The target is the Peptidase C51 domain-containing protein from Symbiodinium natans; the sequence used here may be one domain of it. The binder is a 63-residue minibinder built from three helices. Everything below, structures and effects on binding alike, comes from a structure prediction model scoring its own interfaces, and none of it has been measured in a lab.

Target sequence: MTTAAQPAEPVEAAIEYALKLSGVPYGWWRGGDIPKKAPMWAEDGPAPAPEMVESCNCAGLTNLMLRSVGQPLPSHKDNGCGGTGAYGAVYASVWQSFDLETIYPRGTLLLRKYRSVEDQGHVAVVLEPAGRDAKVLQSHCAGFPSTSPGVNATYTVAESHCGGYYEFAVLPTDWLQPARSGQPASA

Starting design: MGKKLTREELIELAKKIIKKMRKEYGDKLEFEFLVEQAGNHFEEQPYSEESFKEVVKILREEF

In silico complex, binder last:
Amino acid sequence: MTTAAQPAEPVEAAIEYALKLSGVPYGWWRGGDIPKKAPMWAEDGPAPAPEMVESCNCAGLTNLMLRSVGQPLPSHKDNGCGGTGAYGAVYASVWQSFDLETIYPRGTLLLRKYRSVEDQGHVAVVLEPAGRDAKVLQSHCAGFPSTSPGVNATYTVAESHCGGYYEFAVLPTDWLQPARSGQPASA
Amino acid sequence: MGKKLTREELIELAKKIIKKMRKEYGDKLEFEFLVEQAGNHFEEQPYSEESFKEVVKILREEF
């Protein structure tokens, strides 16, 4: 009998899992000169215990959130699996244009789609319904927009947007749904 | 299975990654940063795992 111990909502369960990753370094590979298999590359199945996560990149964080609540990773024939391009393609039917003055609910995904090696995408997760002043949870590399790489909730929506960065928002119920059917999460 | 890239395509990709990363990191660039960038790129592409392993080898040779 597991219902008495279940998280209140899948959205909250995913965020609770992700917050336990605070301080995990940026990256998707866990060491070695030539990785045998990228740990979060196109991998479905249960999320690992948070203390076993040695690194994650921006979409790695949100992929782990999906896995933590039993949702599929976004996958698309032209964009692969688990990257910001796949997020854009799969959630296209449900995403909204980003607007800095909109008050997004906790768990909203903010997205910039992948463009090229030189201009890669990004994702972040809204932690509170405080509009531009809301904190976001993200994993980012050095130099973007700070010198503190890895999983953190240091920056607001406005700070991480930097006047033009995010393109789209996906409401929490549209990507962190409990059902495995994937409609609307399956484009 | 994903798209298999030719060796020439993988060399061109490796050079783009090295050029980008040298611009961003200068003297502080490390091989591990190159592998991370290749991994980030391959997450966005329907490329084969074999091609990823090969580009990592090429990155080591070119770096």

In the starting model, helix 2 of the binder does most of the work, lying against a surface made largely of target loops. Binder N40 hydrogen-bonds to target Y26 and N57, while binder H41 hydrogen-bonds to target Y114 and packs against it and V117. Near the end of the helix, binder E44 reaches target G83, T84, G85 and Y114. Helix 1 adds binder K20, which touches target V117. Helix 3 adds F52 against target W28 and P35, and R60 in a salt bridge with target D33. The loop after helix 2 places binder P46 on target D78.

Each round tries one or more changes on the working design, which is replaced only when computed binding improves.

## Round 1: E44Q

Binder E44 sits near the end of helix 2. What happens if it becomes glutamine, which is nearly the same size but has no charge?

Prediction: computed binding goes down, and the working design keeps E44. The glutamate packs on target G83 and Y114 and hydrogen-bonds to the T84 side chain and to the backbone of T84 and G85. The model finds no settled placement for Q44, so those contacts can't be relied on. Losing the negative charge may matter, since little else about the side chain changes.

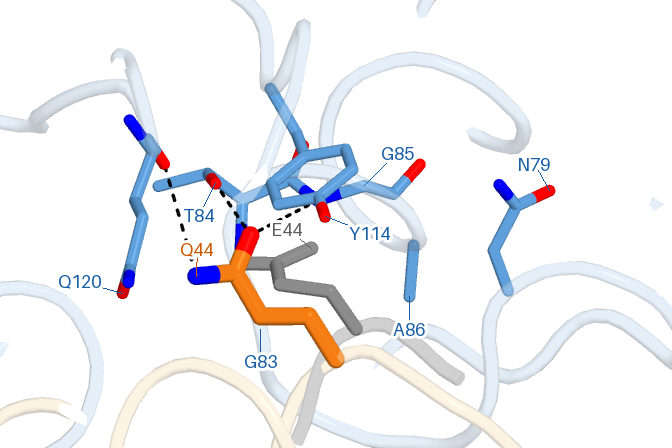
Binder E44Q, with the old side chain in gray, the new one in orange and target residues including G83, T84, G85 and Y114 in blue. The close-ups each come from a single predicted structure, whose polar contacts are dashed; the text counts only contacts that most of the models share.

## Round 2: I17L/E44Q/F52Y

Does the glutamine fare differently alongside I17L in helix 1 and F52Y in helix 3?

Prediction: down again, so none of the three is kept. This time Q44 holds every contact that E44 had. L17 packs on target V117, which I17 only grazes, and Y52 stays on target W28 while trading P35 for I34. Elsewhere, binder K20 stops packing on V117, and binder V35 lets go of target W29. With gains and losses this mixed, the contacts don't settle which change is responsible.

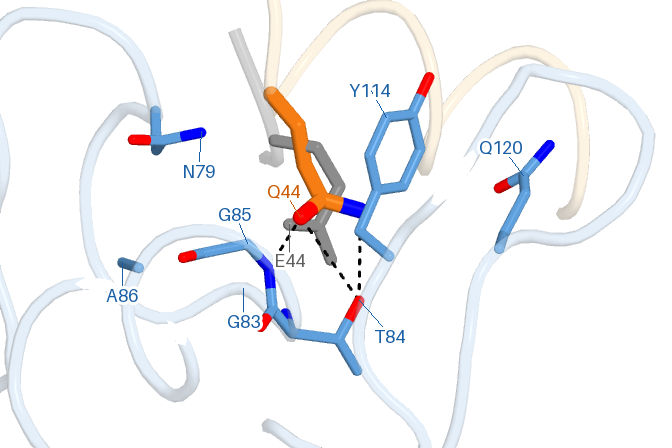
Binder E44Q from the triple change, near target G83, T84, G85 and Y114.

## Round 3: K20H

Binder residue 20 lies on helix 1. Would histidine serve better there than lysine?

Prediction: computed binding goes up, and H20 joins the working design. K20 packs on target V117 and hydrogen-bonds to its backbone. H20 gives up that hydrogen bond but packs on both V117 and E118, and its neighbor I17 now packs on V117 too. A plausible reason is that histidine's flat aromatic ring suits this patch better than lysine's long, flexible chain.

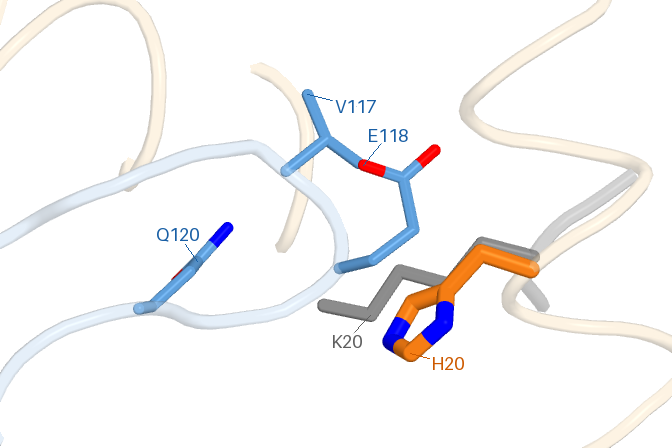
Binder K20H beside target V117, E118 and Q120.

## Round 4: K28Q/E30D/G39V

Two of these changes fall around the start of helix 2, and the third gives G39, in the middle of that helix, a real side chain. Is the extra bulk useful?

Prediction: it isn't, at least in this company. Computed binding goes down and all three are dropped. Residues 28 and 30 have no steady contact with the target before or after. V39, by contrast, packs on target W28, W29 and P39, where G39 only grazes W28, and binder E43 also picks up target P39. More contact comes with a worse result, and the contacts don't say why.

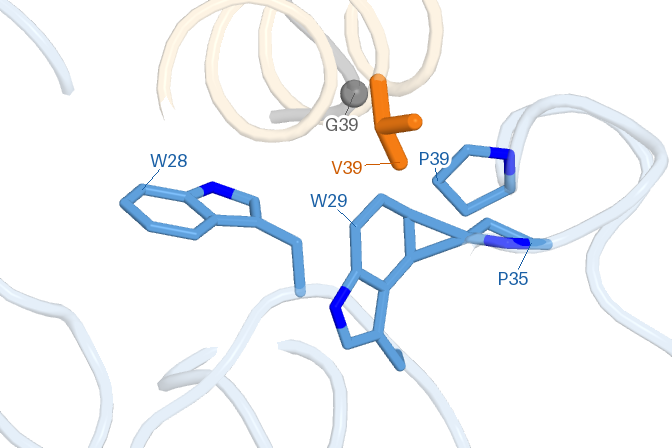
Binder G39V among target W28, W29, P35 and P39.

## Round 5: E44D/P46G/K53D

Can residue 44 keep its charge on a shorter side chain, while P46 in the loop becomes glycine and K53 in helix 3 becomes aspartate?

Prediction: computed binding falls sharply, and the working design stays as it was. Before the change, E44 holds its network around target T84 and G85, P46 packs on target D78, and K53 skims target I34 and K36. Afterwards the model can't place any of the three new residues with confidence. Aspartate may be too short to reach what glutamate reaches, but the round can't separate that from the other two changes.

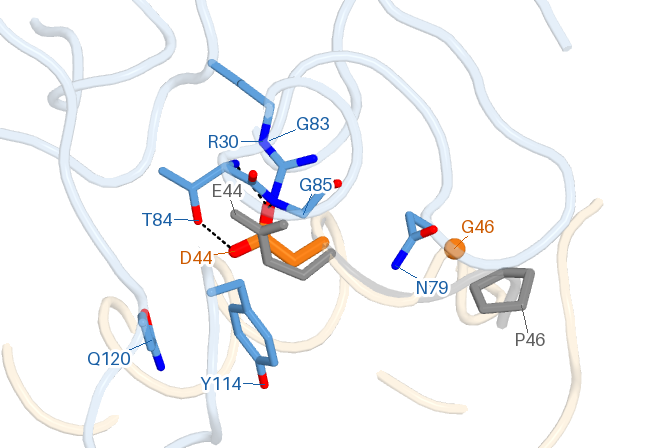
Binder E44D and P46G, with target residues including N79, G83, T84, G85 and Y114.

## Round 6: N40F/H41Q/F52M

N40 and H41 are neighbors in the middle of helix 2, and F52 is on helix 3. How much do they matter?

Prediction: a great deal, taken together. Computed binding drops steeply and nothing is carried forward. N40 hydrogen-bonds to target Y26 and N57, H41 bonds to and packs on target Y114, and F52 packs on target W28 and I34. None of the replacements finds a dependable position. Phenylalanine's side chain can't hydrogen-bond as asparagine's does, which is a likely part of the damage.

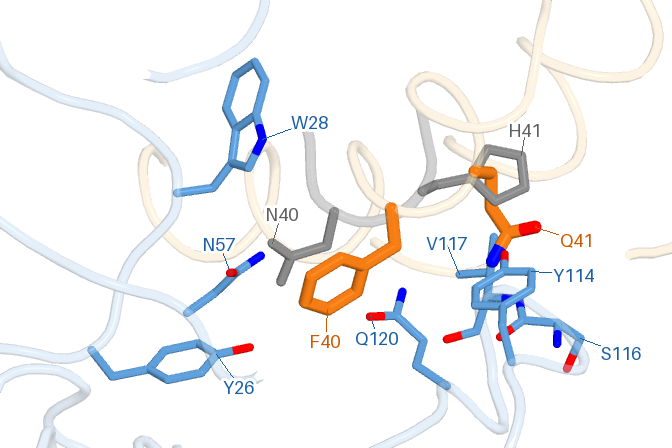
Binder N40F and H41Q laid onto the earlier design's pose, near target Y26, N57, Y114 and V117.

## Round 7: E43Q/P46Q

What if E43, late in helix 2, and P46, in the loop just after it, both become glutamine?

Prediction: computed binding rises, and both glutamines enter the working design. E43 had bonded to target N57 and packed on G82 and G83; Q43 hydrogen-bonds to the backbone of target C81 instead. P46 had only packed on target D78, whereas Q46 hydrogen-bonds to the backbone of K77 and packs on G80. Uncharged polar side chains probably suit this stretch of exposed backbone. Binder Y25 also gains target A142, although H20 and H41 each lose a packing contact.

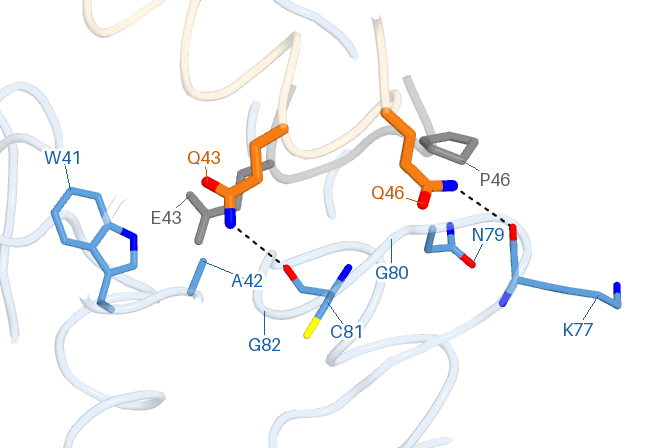
Binder E43Q and P46Q along target K77, G80, C81 and G82.

## Round 8: E44Q

With glutamines now at 43 and 46, is there room for another at 44?

Prediction: no gain here; computed binding goes down and E44 stays. Q44 still packs on target G83 and Y114 and still bonds to the T84 side chain and the G85 backbone. What disappears is the hydrogen bond to the T84 backbone, a small loss that fits the direction of the result.

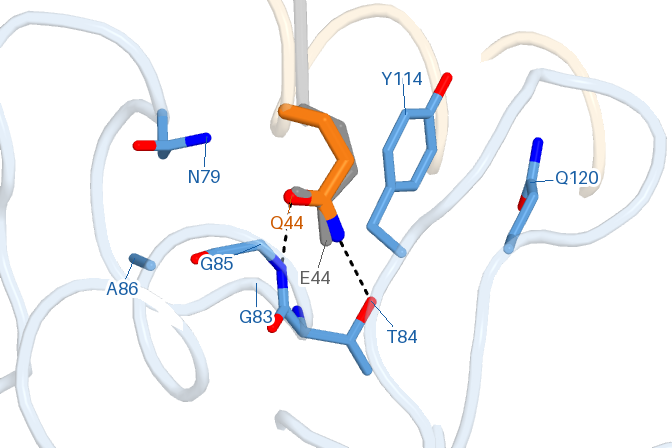
Binder E44Q on the updated design, beside target G83, T84, G85 and Y114.

## Round 9: H20K

Does the histidine at 20 still earn its place, or would lysine now do as well?

Prediction: restoring lysine lowers computed binding, so H20 remains. Both side chains pack on target E118. Lysine's positive charge might be expected to help beside that glutamate, yet it doesn't rescue the score, so charge alone seems not to be what this position needs. Away from the change, binder Y25 loses target A142 and binder E32 loses target W29.

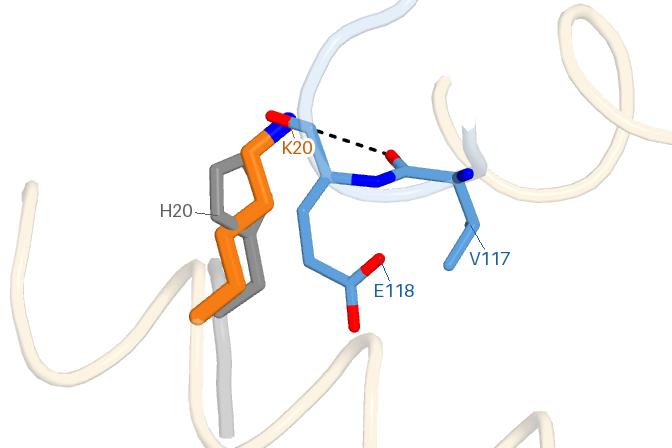
Binder H20K next to target V117 and E118.

## Round 10: E36N/Q37H/K53D

Two neighbors in helix 2 change here, along with K53 in helix 3. Does the trio help?

Prediction: yes, computed binding improves, and all three changes are kept. E36 only packs on target G27; N36 does that and also hydrogen-bonds to the backbone of target W28. H37 keeps Q37's contacts with target V117 and Q120 and adds a side-chain hydrogen bond to Q120. D53 merely brushes target P35, where K53 had packed on I34. The added polar contacts in helix 2 are the likelier source of the gain, though the round doesn't isolate them.

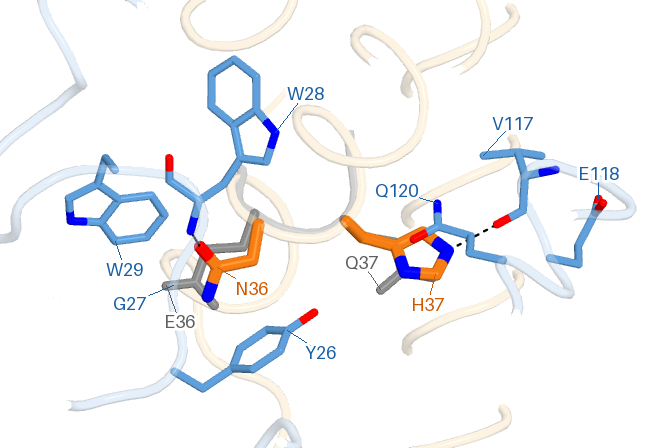
Binder E36N and Q37H, facing target G27, W28, V117 and Q120.

## Round 11: E44Q/Q46S/F52M

Glutamine returns at 44, now with a short serine at 46 and methionine at 52. Does this set work?

Prediction: computed binding goes down, and the working design is unchanged. Q44 matches all of E44's contacts. S46 bonds to the backbone of target G80 but loses K77, and M52 keeps target W28 but loses P35. Both of those side chains reach less of the target than the ones they replace, perhaps because serine is small and methionine lacks an aromatic ring.

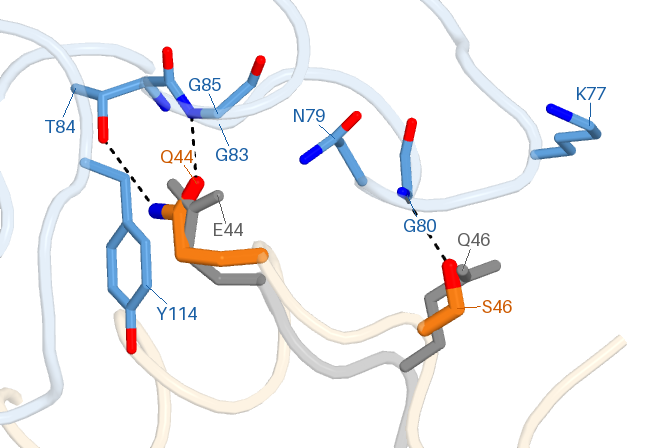
Binder E44Q and Q46S around target K77, G80, T84 and G85.

## Round 12: E44Q

On its own once more, does E44Q gain from the new residues at 36, 37 and 53?

Prediction: it doesn't. Computed binding slips below that of the working design, and E44 holds its place. The hydrogen bond to the backbone of target T84 is missing again, while the T84 side chain, G85, G83 and Y114 are still reached. Binder V35 also lets go of target W29.

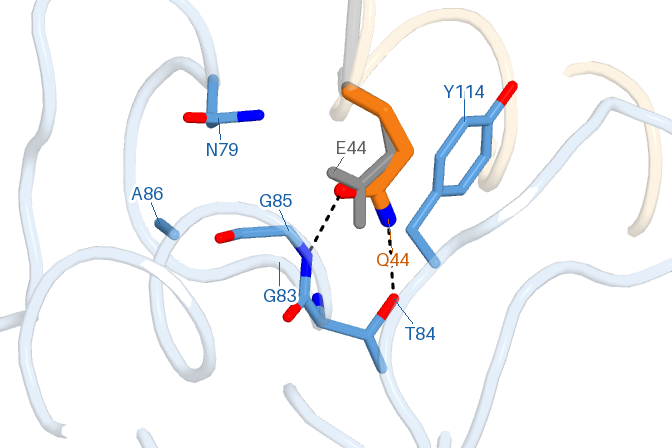
Binder E44Q on the later design, near target N79, G83, T84 and G85.

## Round 13: M21K/Y25L/E44Q/Q45M

Here E44Q comes with a change next to it and two in helix 1. Does the company matter?

Prediction: computed binding goes up, and all four changes are carried forward. Q44 now takes a different position, bonding to and packing on target N79 while keeping Y114 and the G85 backbone and leaving T84 and G83. L25 packs on target A142 but gives up Y25's hydrogen bond there and its contact with G143. K21 barely reaches target C141 and A142, and M45 has no steady contact. The amide side chain's new partnership with N79 is a reasonable explanation, but no single change can claim the gain.

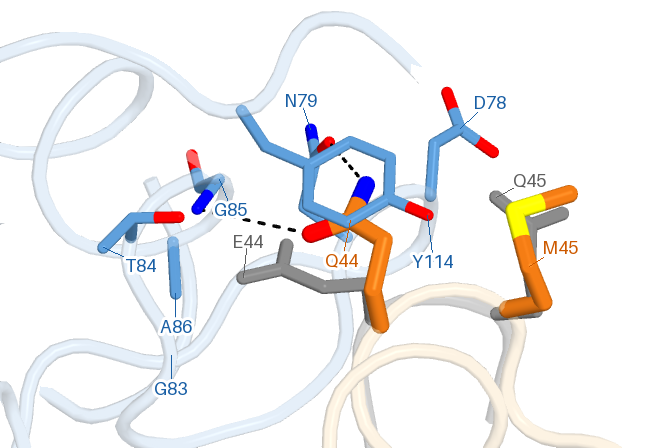
Binder E44Q and Q45M, with target N79, G85 and Y114 among the residues drawn.

## Round 14: H20R/Q44N/E49V

Would a shorter amide do at 44, with arginine at 20 and valine at 49 in helix 3?

Prediction: computed binding goes down, so the three are set aside. N44 loses target N79 and returns to G83, Y114 and the backbone of T84 and G85. R20 makes the same contacts with target E118 as H20, and V49 only skims target K36. Losing N79 is the clearest change for the worse, which may reflect asparagine's shorter reach.

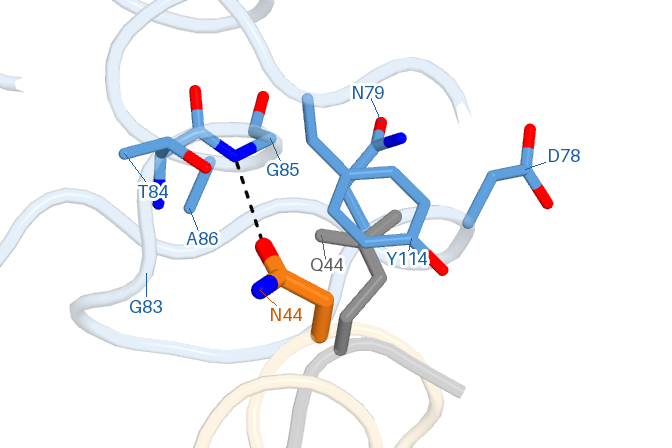
Binder Q44N near target N79, G83, T84 and G85.

## Round 15: H37Y/E49Y

Can two tyrosines, one in helix 2 and one in helix 3, add useful surface?

Prediction: they add contacts, yet computed binding goes down and neither is kept. Y37 gains the backbone of target E118 but loses H37's side-chain hydrogen bond to target Q120. Y49 reaches target K37 and A38, where E49 touches nothing steadily. The lost Q120 bond may count against the pair, though the contacts as a whole don't explain the drop.

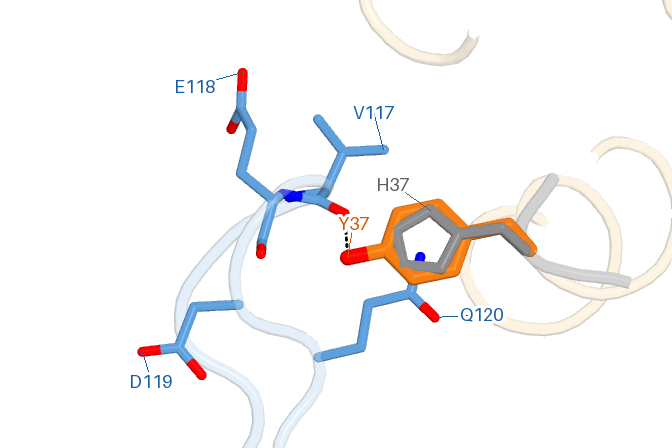
Binder H37Y with target V117, E118, D119 and Q120.

## The overall best

The best design is the one that came out of round 13. Its computed binding is far above the starting design's, and its predicted interface is confident.

Final design: MGKKLTREELIELAKKIIKHKRKELGDKLEFEFLVNHAGNHFQQMQYSEESFDEVVKILREEF

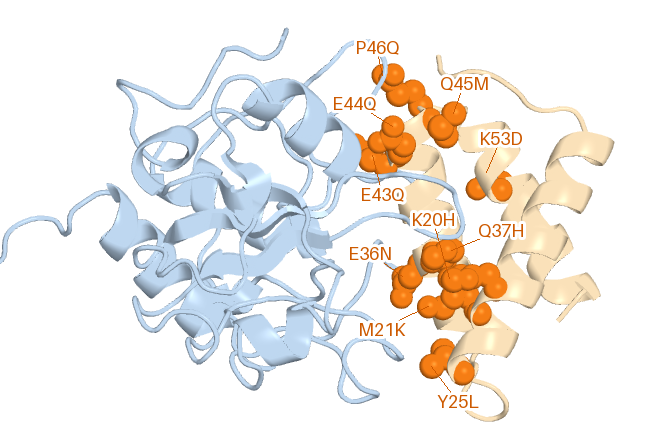
The whole final complex, with the target in pale blue, the binder in pale orange and the side chains that differ from the start as orange spheres.

## What this target wants from a binder

The predictions favor a polar helix 2 laid across the target's loops. N40 and H41 are its center, reaching target Y26, N57, Q120, Y114 and V117; replacing both, together with F52, was very costly. Beside them, asparagine at 36 and histidine at 37 suit target W28 and Q120, although they arrived together. Tyrosine at 37 lost, in a pair.

Around target K77 to C81, glutamines at 43 and 46 are favored as a pair. Glycine and serine at 46 both appeared in losing sets. Position 44 depends on its surroundings: glutamine lost to glutamate each time it was tried alone, and won only alongside changes at 21, 25 and 45, when it reached target N79. Aspartate and asparagine, both shorter, lost there in mixed sets.

On helix 1, histidine at 20 has the clearest support, beating lysine in both direct comparisons. Small greasy side chains at 13, 17 and 25 cover target V117 and A142. On helix 3, F52 is best left alone, since tyrosine and methionine appeared there only in losing sets.

Above all, avoid judging a change by contact alone. Valine at 39 and tyrosine at 49 both touched more of the target, in rounds where computed binding fell.